The target, a MoaD/ThiS family protein from the archaeon SMTZ1-55: MVGEVTIEIAPWLSKAFGKKSKVTLREQIGDGEPLKAILERIAAKHEAVGAMIYDVHQGTLYDTVVLFVNNRPVAKDLQHTMQSGDTIVLTPFYTGG

The starting binder, a nanobody: EVQLQESGGGLVQAGGSLRLSCAASGSNLNIYAMGWYRQAPGKQREVVAVIDSDLDPIYVDSVKGRFTISRDNAKNTVYLQMNSLKPEDTAVYYCNVLTLNKPPRREWGKGTLVTVSS

Predicted starting complex, target first:
Amino acid sequence: MVGEVTIEIAPWLSKAFGKKSKVTLREQIGDGEPLKAILERIAAKHEAVGAMIYDVHQGTLYDTVVLFVNNRPVAKDLQHTMQSGDTIVLTPFYTGG
Amino acid sequence: EVQLQESGGGLVQAGGSLRLSCAASGSNLNIYAMGWYRQAPGKQREVVAVIDSDLDPIYVDSVKGRFTISRDNAKNTVYLQMNSLKPEDTAVYYCNVLTLNKPPRREWGKGTLVTVSS
């Protein structure tokens, strides 16, 4: 089954794309696909993601990046399973909640 | 490599003020954002305030109107003016720096303790 997720790259990280406002990407997914697989595909499609957001050599987010799924912090659990309609937010800011 | 020197923590009465400073030094500095996080005992580290190179600040709601972040780009120094302090502001305050070096890095200071007594 094919679904779609939205990836929002917050201001400050979006400078890697030459933008001062947020950048929105859309990615087709298989149902229940792990977050890591999605990040790997967008890093392959967008050089800026591989340079500034996701380290393809380590298989991890760079330390400058915090990730939320549907407004909940994922605590770097890249095996988190995704559903169609999920929103991924990538931001440099840590929050308490 | 970036080194962070924090200062300004201490003991203060509720309602009082403190000013934190953090100076960044090192070779090949490409500092994008500077800010302050805090961690109270038994709690997760949380953002307090961050300011970018264009001097655009962001604050957590609990400190808006009481804390002011500022930055001196020439000195690579970030300041946090903390007014109207409350006992719940008691925490170790950490300087945080985001660089655009390759690879991009987040650097942490060693922390400075702020204790607000009633």

The site centers on the target's helical W12, K15, A16 and M52, along with two loops, Y62 to V65 and P92 to T95. Residues are numbered sequentially along each chain, not by an antibody scheme. All structures and outcomes here come from computation, and none has been measured. Each trial alters the best design so far, called the reference, and is compared with it.

Trial 1 changes the binder's Y to L at position 32, D to F at 54 and R to Q at 106. Y32 lies against target W12 and K15, D54 grazes that lysine, and R106 in CDR3 hydrogen bonds to the target backbone at D63, T64 and P92. Computed binding goes down sharply, and no reliable pose emerges. Glutamine may be unable to replace arginine's hydrogen bonds, but any of the substitutions could be responsible.

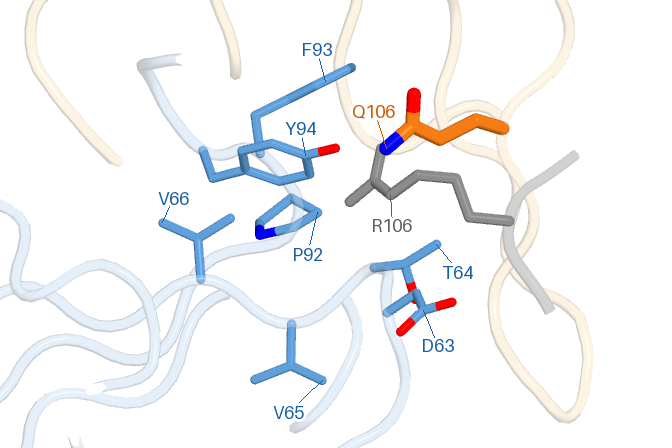
R to Q at 106 near target D63, T64 and P92, with the old side chain gray, the new one orange and target residues blue. The close-ups each come from a single predicted structure, whose polar contacts are dashed; the text goes by what most predictions agree on, which may be fewer bonds.

Trial 2 substitutes I to W at position 58 and L to I at 98. The binder's I58 touches target W12 and F93, while its L98 touches target T64 and P92. The variant scores level with the reference and is not kept. Tryptophan meets the same partners, I98 loses P92, and binder A33 loses W12, so small gains and losses may cancel.

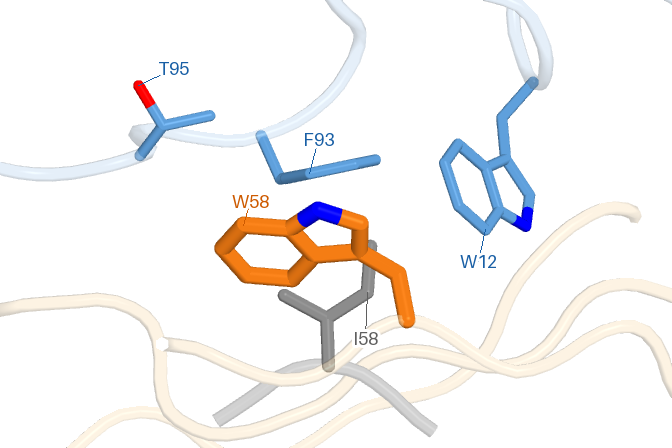
I to W at 58, with target W12, F93 and T95.

Trial 3 pairs P to W at position 57 with I to W at 58, both in CDR2. The proline has no steady contact, and the isoleucine touches target W12 and F93. This design scores above the reference and replaces it. W57 only brushes target W12, W58 reaches target T95, and some contacts elsewhere disappear. Comparison with trial 2 points to adding W57 or retaining L98, though the contacts do not explain the gain.

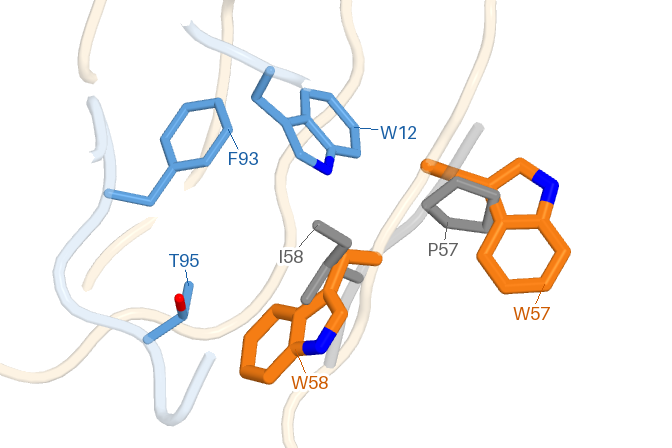
P to W at 57 and I to W at 58, with target W12, F93 and T95.

Trial 4 alters CDR3: P to A at position 104, R to L at 105 and R to Q at 106. P104 rests on target Y62 and T64, R105 skims target D63 and T64, and R106 bonds to the target backbone at D63 and P92. The variant is predicted to bind far more weakly and cannot be placed reliably. Losing R106, as in trial 1, is a plausible cause.

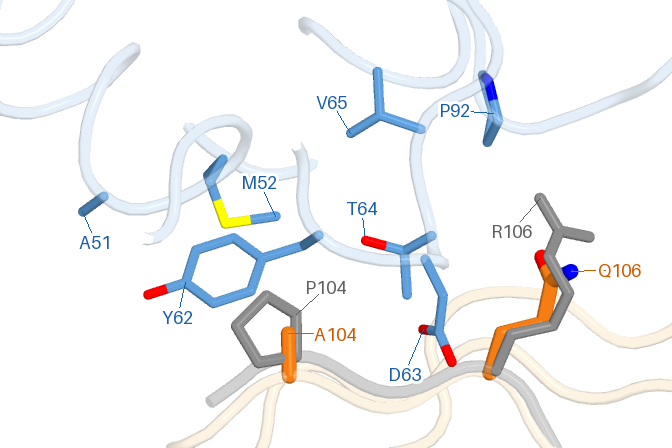
P to A at 104 and R to Q at 106, overlaid on the reference pose near target Y62, D63 and P92.

Trial 5 makes D to N at position 52 and D to E at 56. Both CDR2 aspartates form salt bridges with target K15, and D52 also touches target W12. Computed binding goes down steeply, leaving the pose uncertain. Asparagine removes a charge and glutamate moves one outward, which suggests that the lysine needs well-placed acidic partners.

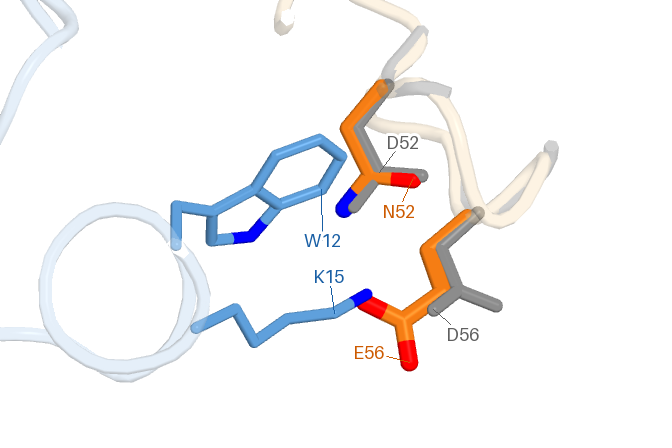
D to N at 52 and D to E at 56, overlaid on the reference pose beside target W12 and K15.

Trial 6 combines A to L at position 33, L to I at 98 and L to W at 100. A33 in CDR1 now has no steady contact, L98 touches target T64 and P92, and L100 touches target A16 and M52. The set is predicted to boost binding greatly and becomes the reference. L33 reaches target W12, P92 and F93, I98 keeps only T64, and W100 adds target L13. Binder W58 also regains W12. Leucine plausibly fills a hydrophobic gap that alanine left open, although its share is not isolated.

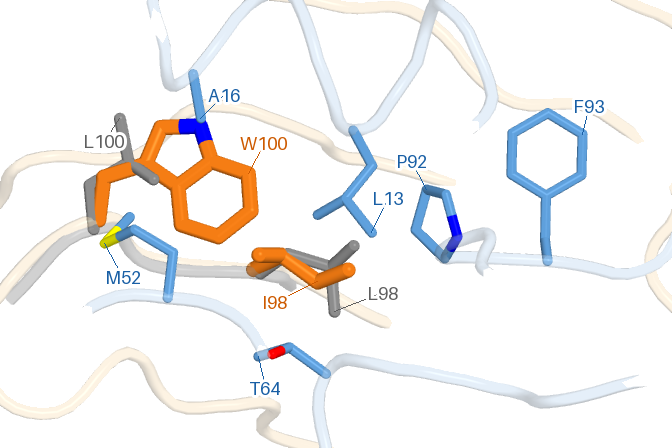
L to I at 98 and L to W at 100, with target L13, A16, M52 and T64.

Trial 7 introduces L to Y at position 33, W to Y at 58 and P to H at 104. L33 and W58 both touch target W12 and F93, and P104 lies against target M52 and Y62. The variant scores far below the reference, with no dependable pose. Each substitution brings a polar group to a largely hydrophobic contact, and tyrosine may be too bulky at 33.

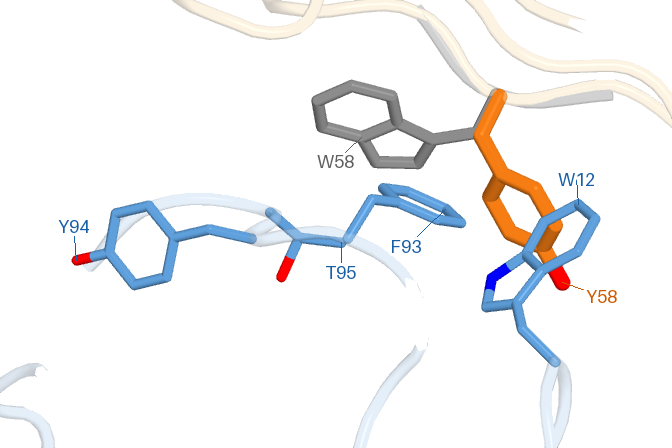
W to Y at 58, overlaid on the reference pose with target W12, F93 and T95.

Trial 8 changes V to M at position 50 and W to L at 100. The valine touches target W12 and F93, and the tryptophan touches target L13, A16 and M52. The design is predicted to bind more tightly and is the new reference. Binder M50 contacts only F93, while the restored L100 holds A16 and M52. Flexible methionine may fit the phenyl ring better, or leucine may suit its pocket better. Either way, the previous gain survives without W100.

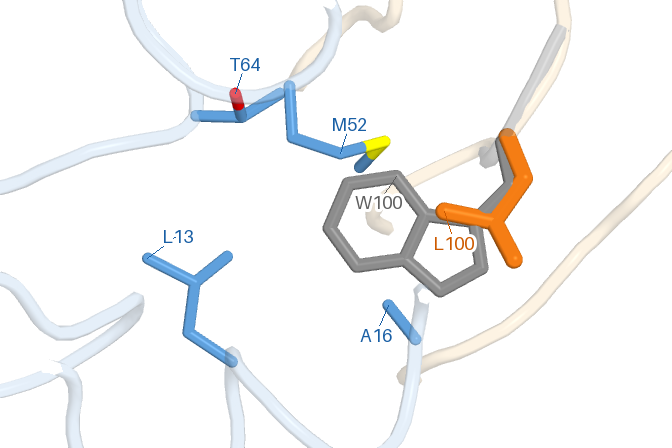
W to L at 100, with target L13, A16 and M52.

Trial 9 makes D to L at position 56 and R to Y at 106. The aspartate pairs with target K15, and the arginine bonds to the backbone of both target loops. The result is far inferior by the score. L56 touches target W12 but cannot form a salt bridge. Y106 still lies against target D63 and T64, yet hydrogen bonds only to target P92. Packing apparently does not repay the lost polar interactions.

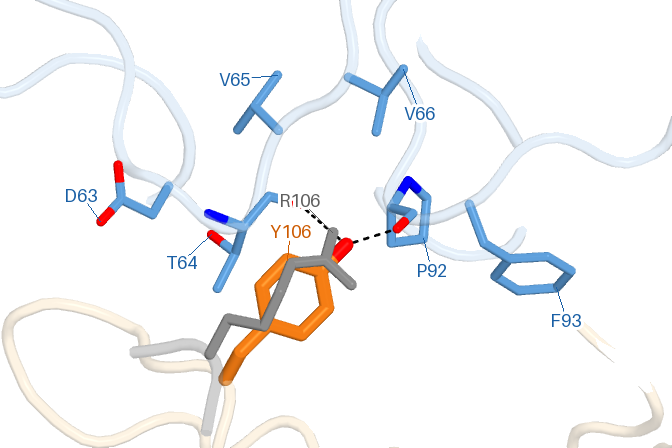
R to Y at 106, with target D63, T64 and P92.

Trial 10 substitutes D to S at position 52, D to N at 56 and R to E at 106. The aspartates pair with target K15, and the arginine bonds to target D63, T64 and P92. Computed binding goes down heavily, and the pose is unresolved. Charge is a likely reason, since K15 loses acidic partners while a new acid arrives near D63.

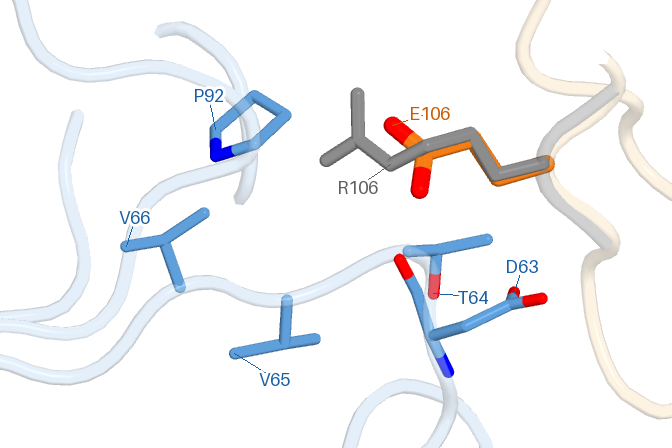
R to E at 106, overlaid on the reference pose near target D63, T64 and P92.

Trial 11 brings D to K at position 54, L to F at 100 and P to G at 104. D54 forms a salt bridge with target K15, L100 touches target A16 and M52, and P104 touches target M52 and Y62. The substitutions are predicted to diminish binding severely and give no trustworthy pose. The new lysine could repel K15, and glycine could loosen CDR3. Size alone at 100 is a weaker explanation, because tryptophan was accommodated there.

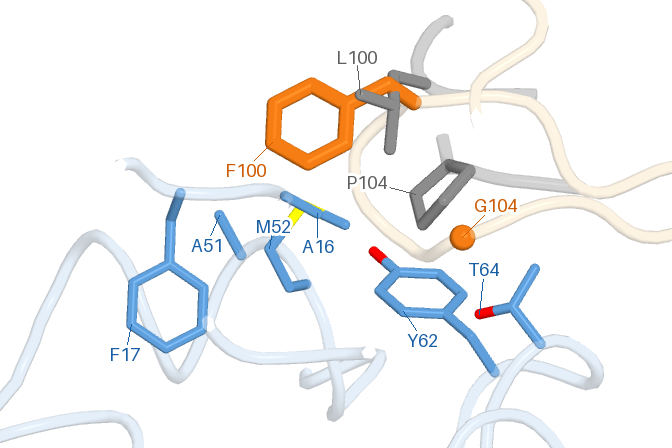
L to F at 100 and P to G at 104, overlaid on the reference pose with target A16, M52 and Y62.

Trial 12 changes Y to F at position 32, D to N at 52 and P to R at 104. Y32 hydrogen bonds to the backbone of target W12, D52 pairs with target K15, and P104 rests on target M52 and Y62. The variant scores far below the reference, and its placement is unclear. The missing hydroxyl, the missing acid or a long charged chain replacing proline could each contribute.

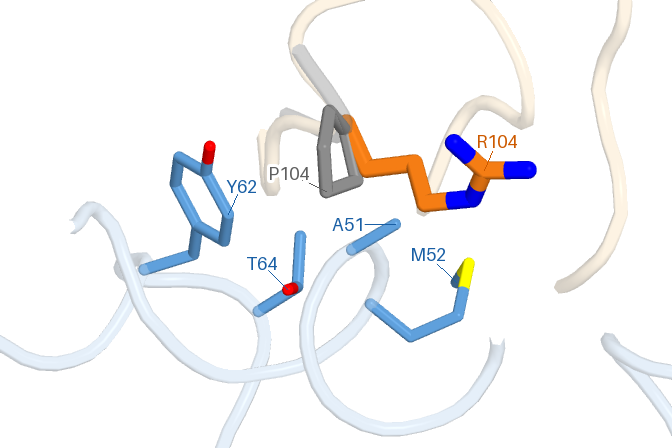
P to R at 104, overlaid on the reference pose with target A51, M52 and Y62.

Trial 13 makes L to R at position 100 and P to L at 104. Both old residues touch target M52, with L100 also on target A16 and P104 on target Y62. The design is predicted to bind much more weakly. R100 trades hydrophobic contact for a hydrogen bond to the A16 backbone, and L104 meets target A16, M52 and T64 but not Y62. Binder R106 loses part of its hold on target D63, suggesting that the disturbance spreads along CDR3.

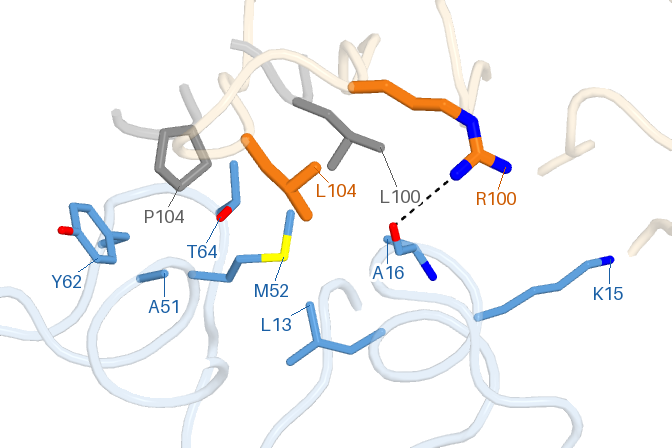
L to R at 100 and P to L at 104, with target A16, M52, Y62 and T64.

Trial 14 combines M to V at position 50, P to G at 104 and R to E at 106. M50 touches target F93, P104 touches target M52 and Y62, and R106 links the two target loops. Computed binding goes down by a wide margin. V50 regains target W12, and the G104 backbone bonds to Y62. E106 bonds to target D63 and T64 but misses P92, and its charge sits close to that of D63. Repulsion and a looser loop probably outweigh the new hydrogen bonds.

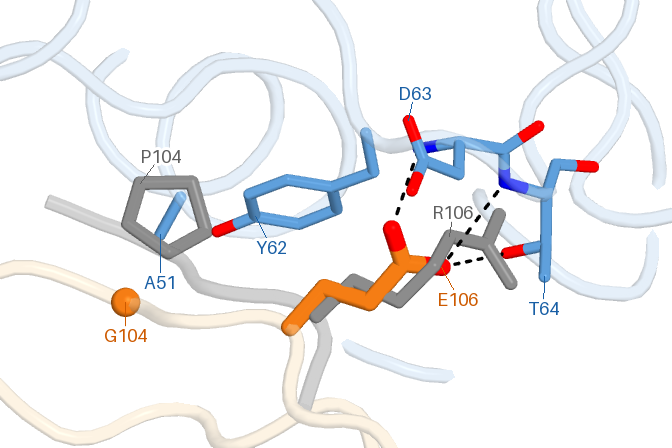
P to G at 104 and R to E at 106 near target Y62, D63 and T64, with the reference overlaid on the new pose.

Trial 15 substitutes W to G at position 58 and L to G at 100. W58 covers target W12, F93 and T95, and L100 touches target A16 and M52. The variant is far inferior by the score. G58 only grazes W12, G100 has no steady contact, and the pose shifts, with binder R106 losing target D63. The removed side chains seem to help seat the whole binder.

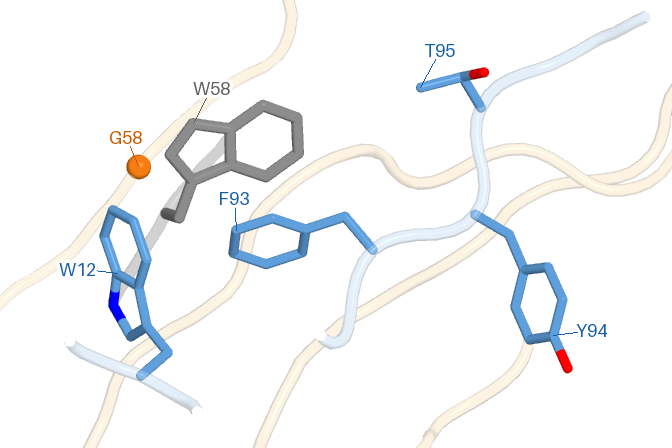
W to G at 58, with target W12, F93 and T95.

Trial 16 pairs P to L at position 103 with R to Y at 106. The proline rests on target Y62, and the arginine bonds to target D63, T64 and P92. The pair is predicted to diminish binding greatly, and no convincing pose is found. Tyrosine probably gives up hydrogen bonds as in trial 9, while losing proline may relax the loop.

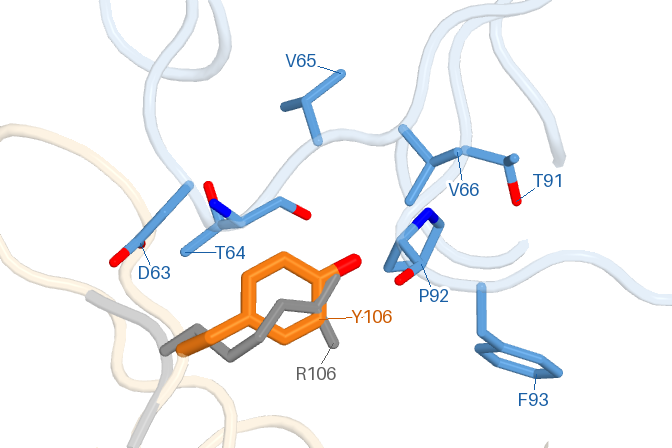
R to Y at 106, overlaid on the reference pose near target D63, T64 and P92.

Trial 17 changes M to I at position 50 and D to E at 52. M50 touches target F93, while D52 touches target W12 and pairs with target K15. The variant scores below the reference. I50 meets both W12 and F93, and E52 keeps the salt bridge, so the contacts offer no clear explanation.

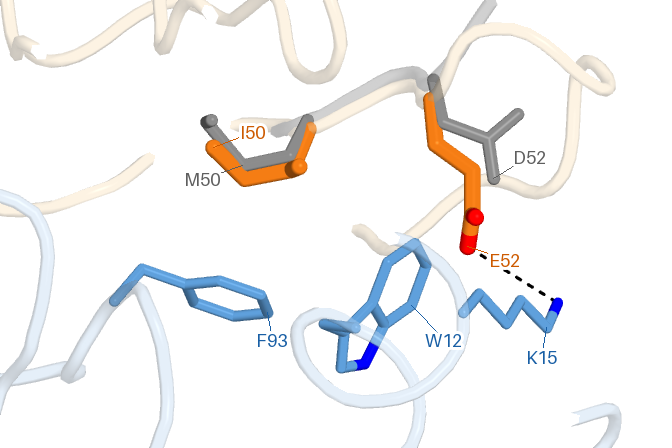
M to I at 50 and D to E at 52, with target W12, K15 and F93.

The best design overall comes from trial 8: EVQLQESGGGLVQAGGSLRLSCAASGSNLNIYLMGWYRQAPGKQREVVAMIDSDLDWWYVDSVKGRFTISRDNAKNTVYLQMNSLKPEDTAVYYCNVITLNKPPRREWGKGTLVTVSS

It carries A to L at position 33, V to M at 50, P to W at 57, I to W at 58 and L to I at 98. Its modelled interface is confident, and it is predicted to bind far more tightly than the starting nanobody.

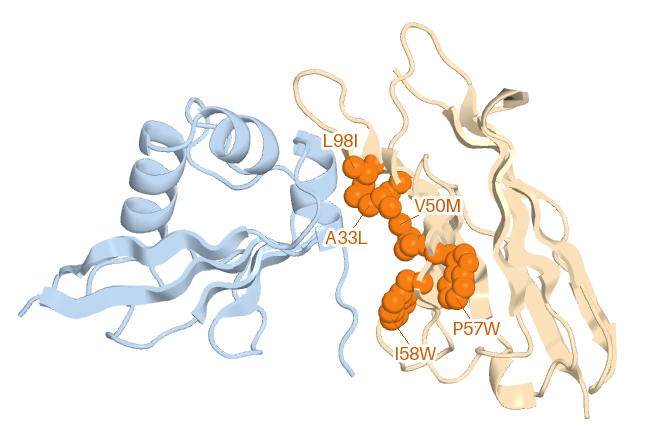
The final complex, with the target pale blue, the binder pale orange and side chains that differ from the start as orange spheres.

The predictions favor a binder that covers target W12 and F93 with hydrophobic side chains, here leucine at 33, methionine at 50 and tryptophan at 58. They also favor leucine at 100 against target A16 and M52, and prolines at 103 and 104 against target Y62. Because the substitutions came in groups, individual roles remain inferences, especially for binder W57 and I98.

On the polar side, the preferred arrangement has aspartates at 52, 54 and 56 around target K15, tyrosine at 32 bonding to the backbone of target W12, and arginine at 106 tying the two target loops together. Every variant lacking that arginine scores far lower. The predictions argue against replacing it, neutralizing or lengthening the aspartates, exchanging the CDR3 prolines, or putting glycine or charged residues at the hydrophobic contacts.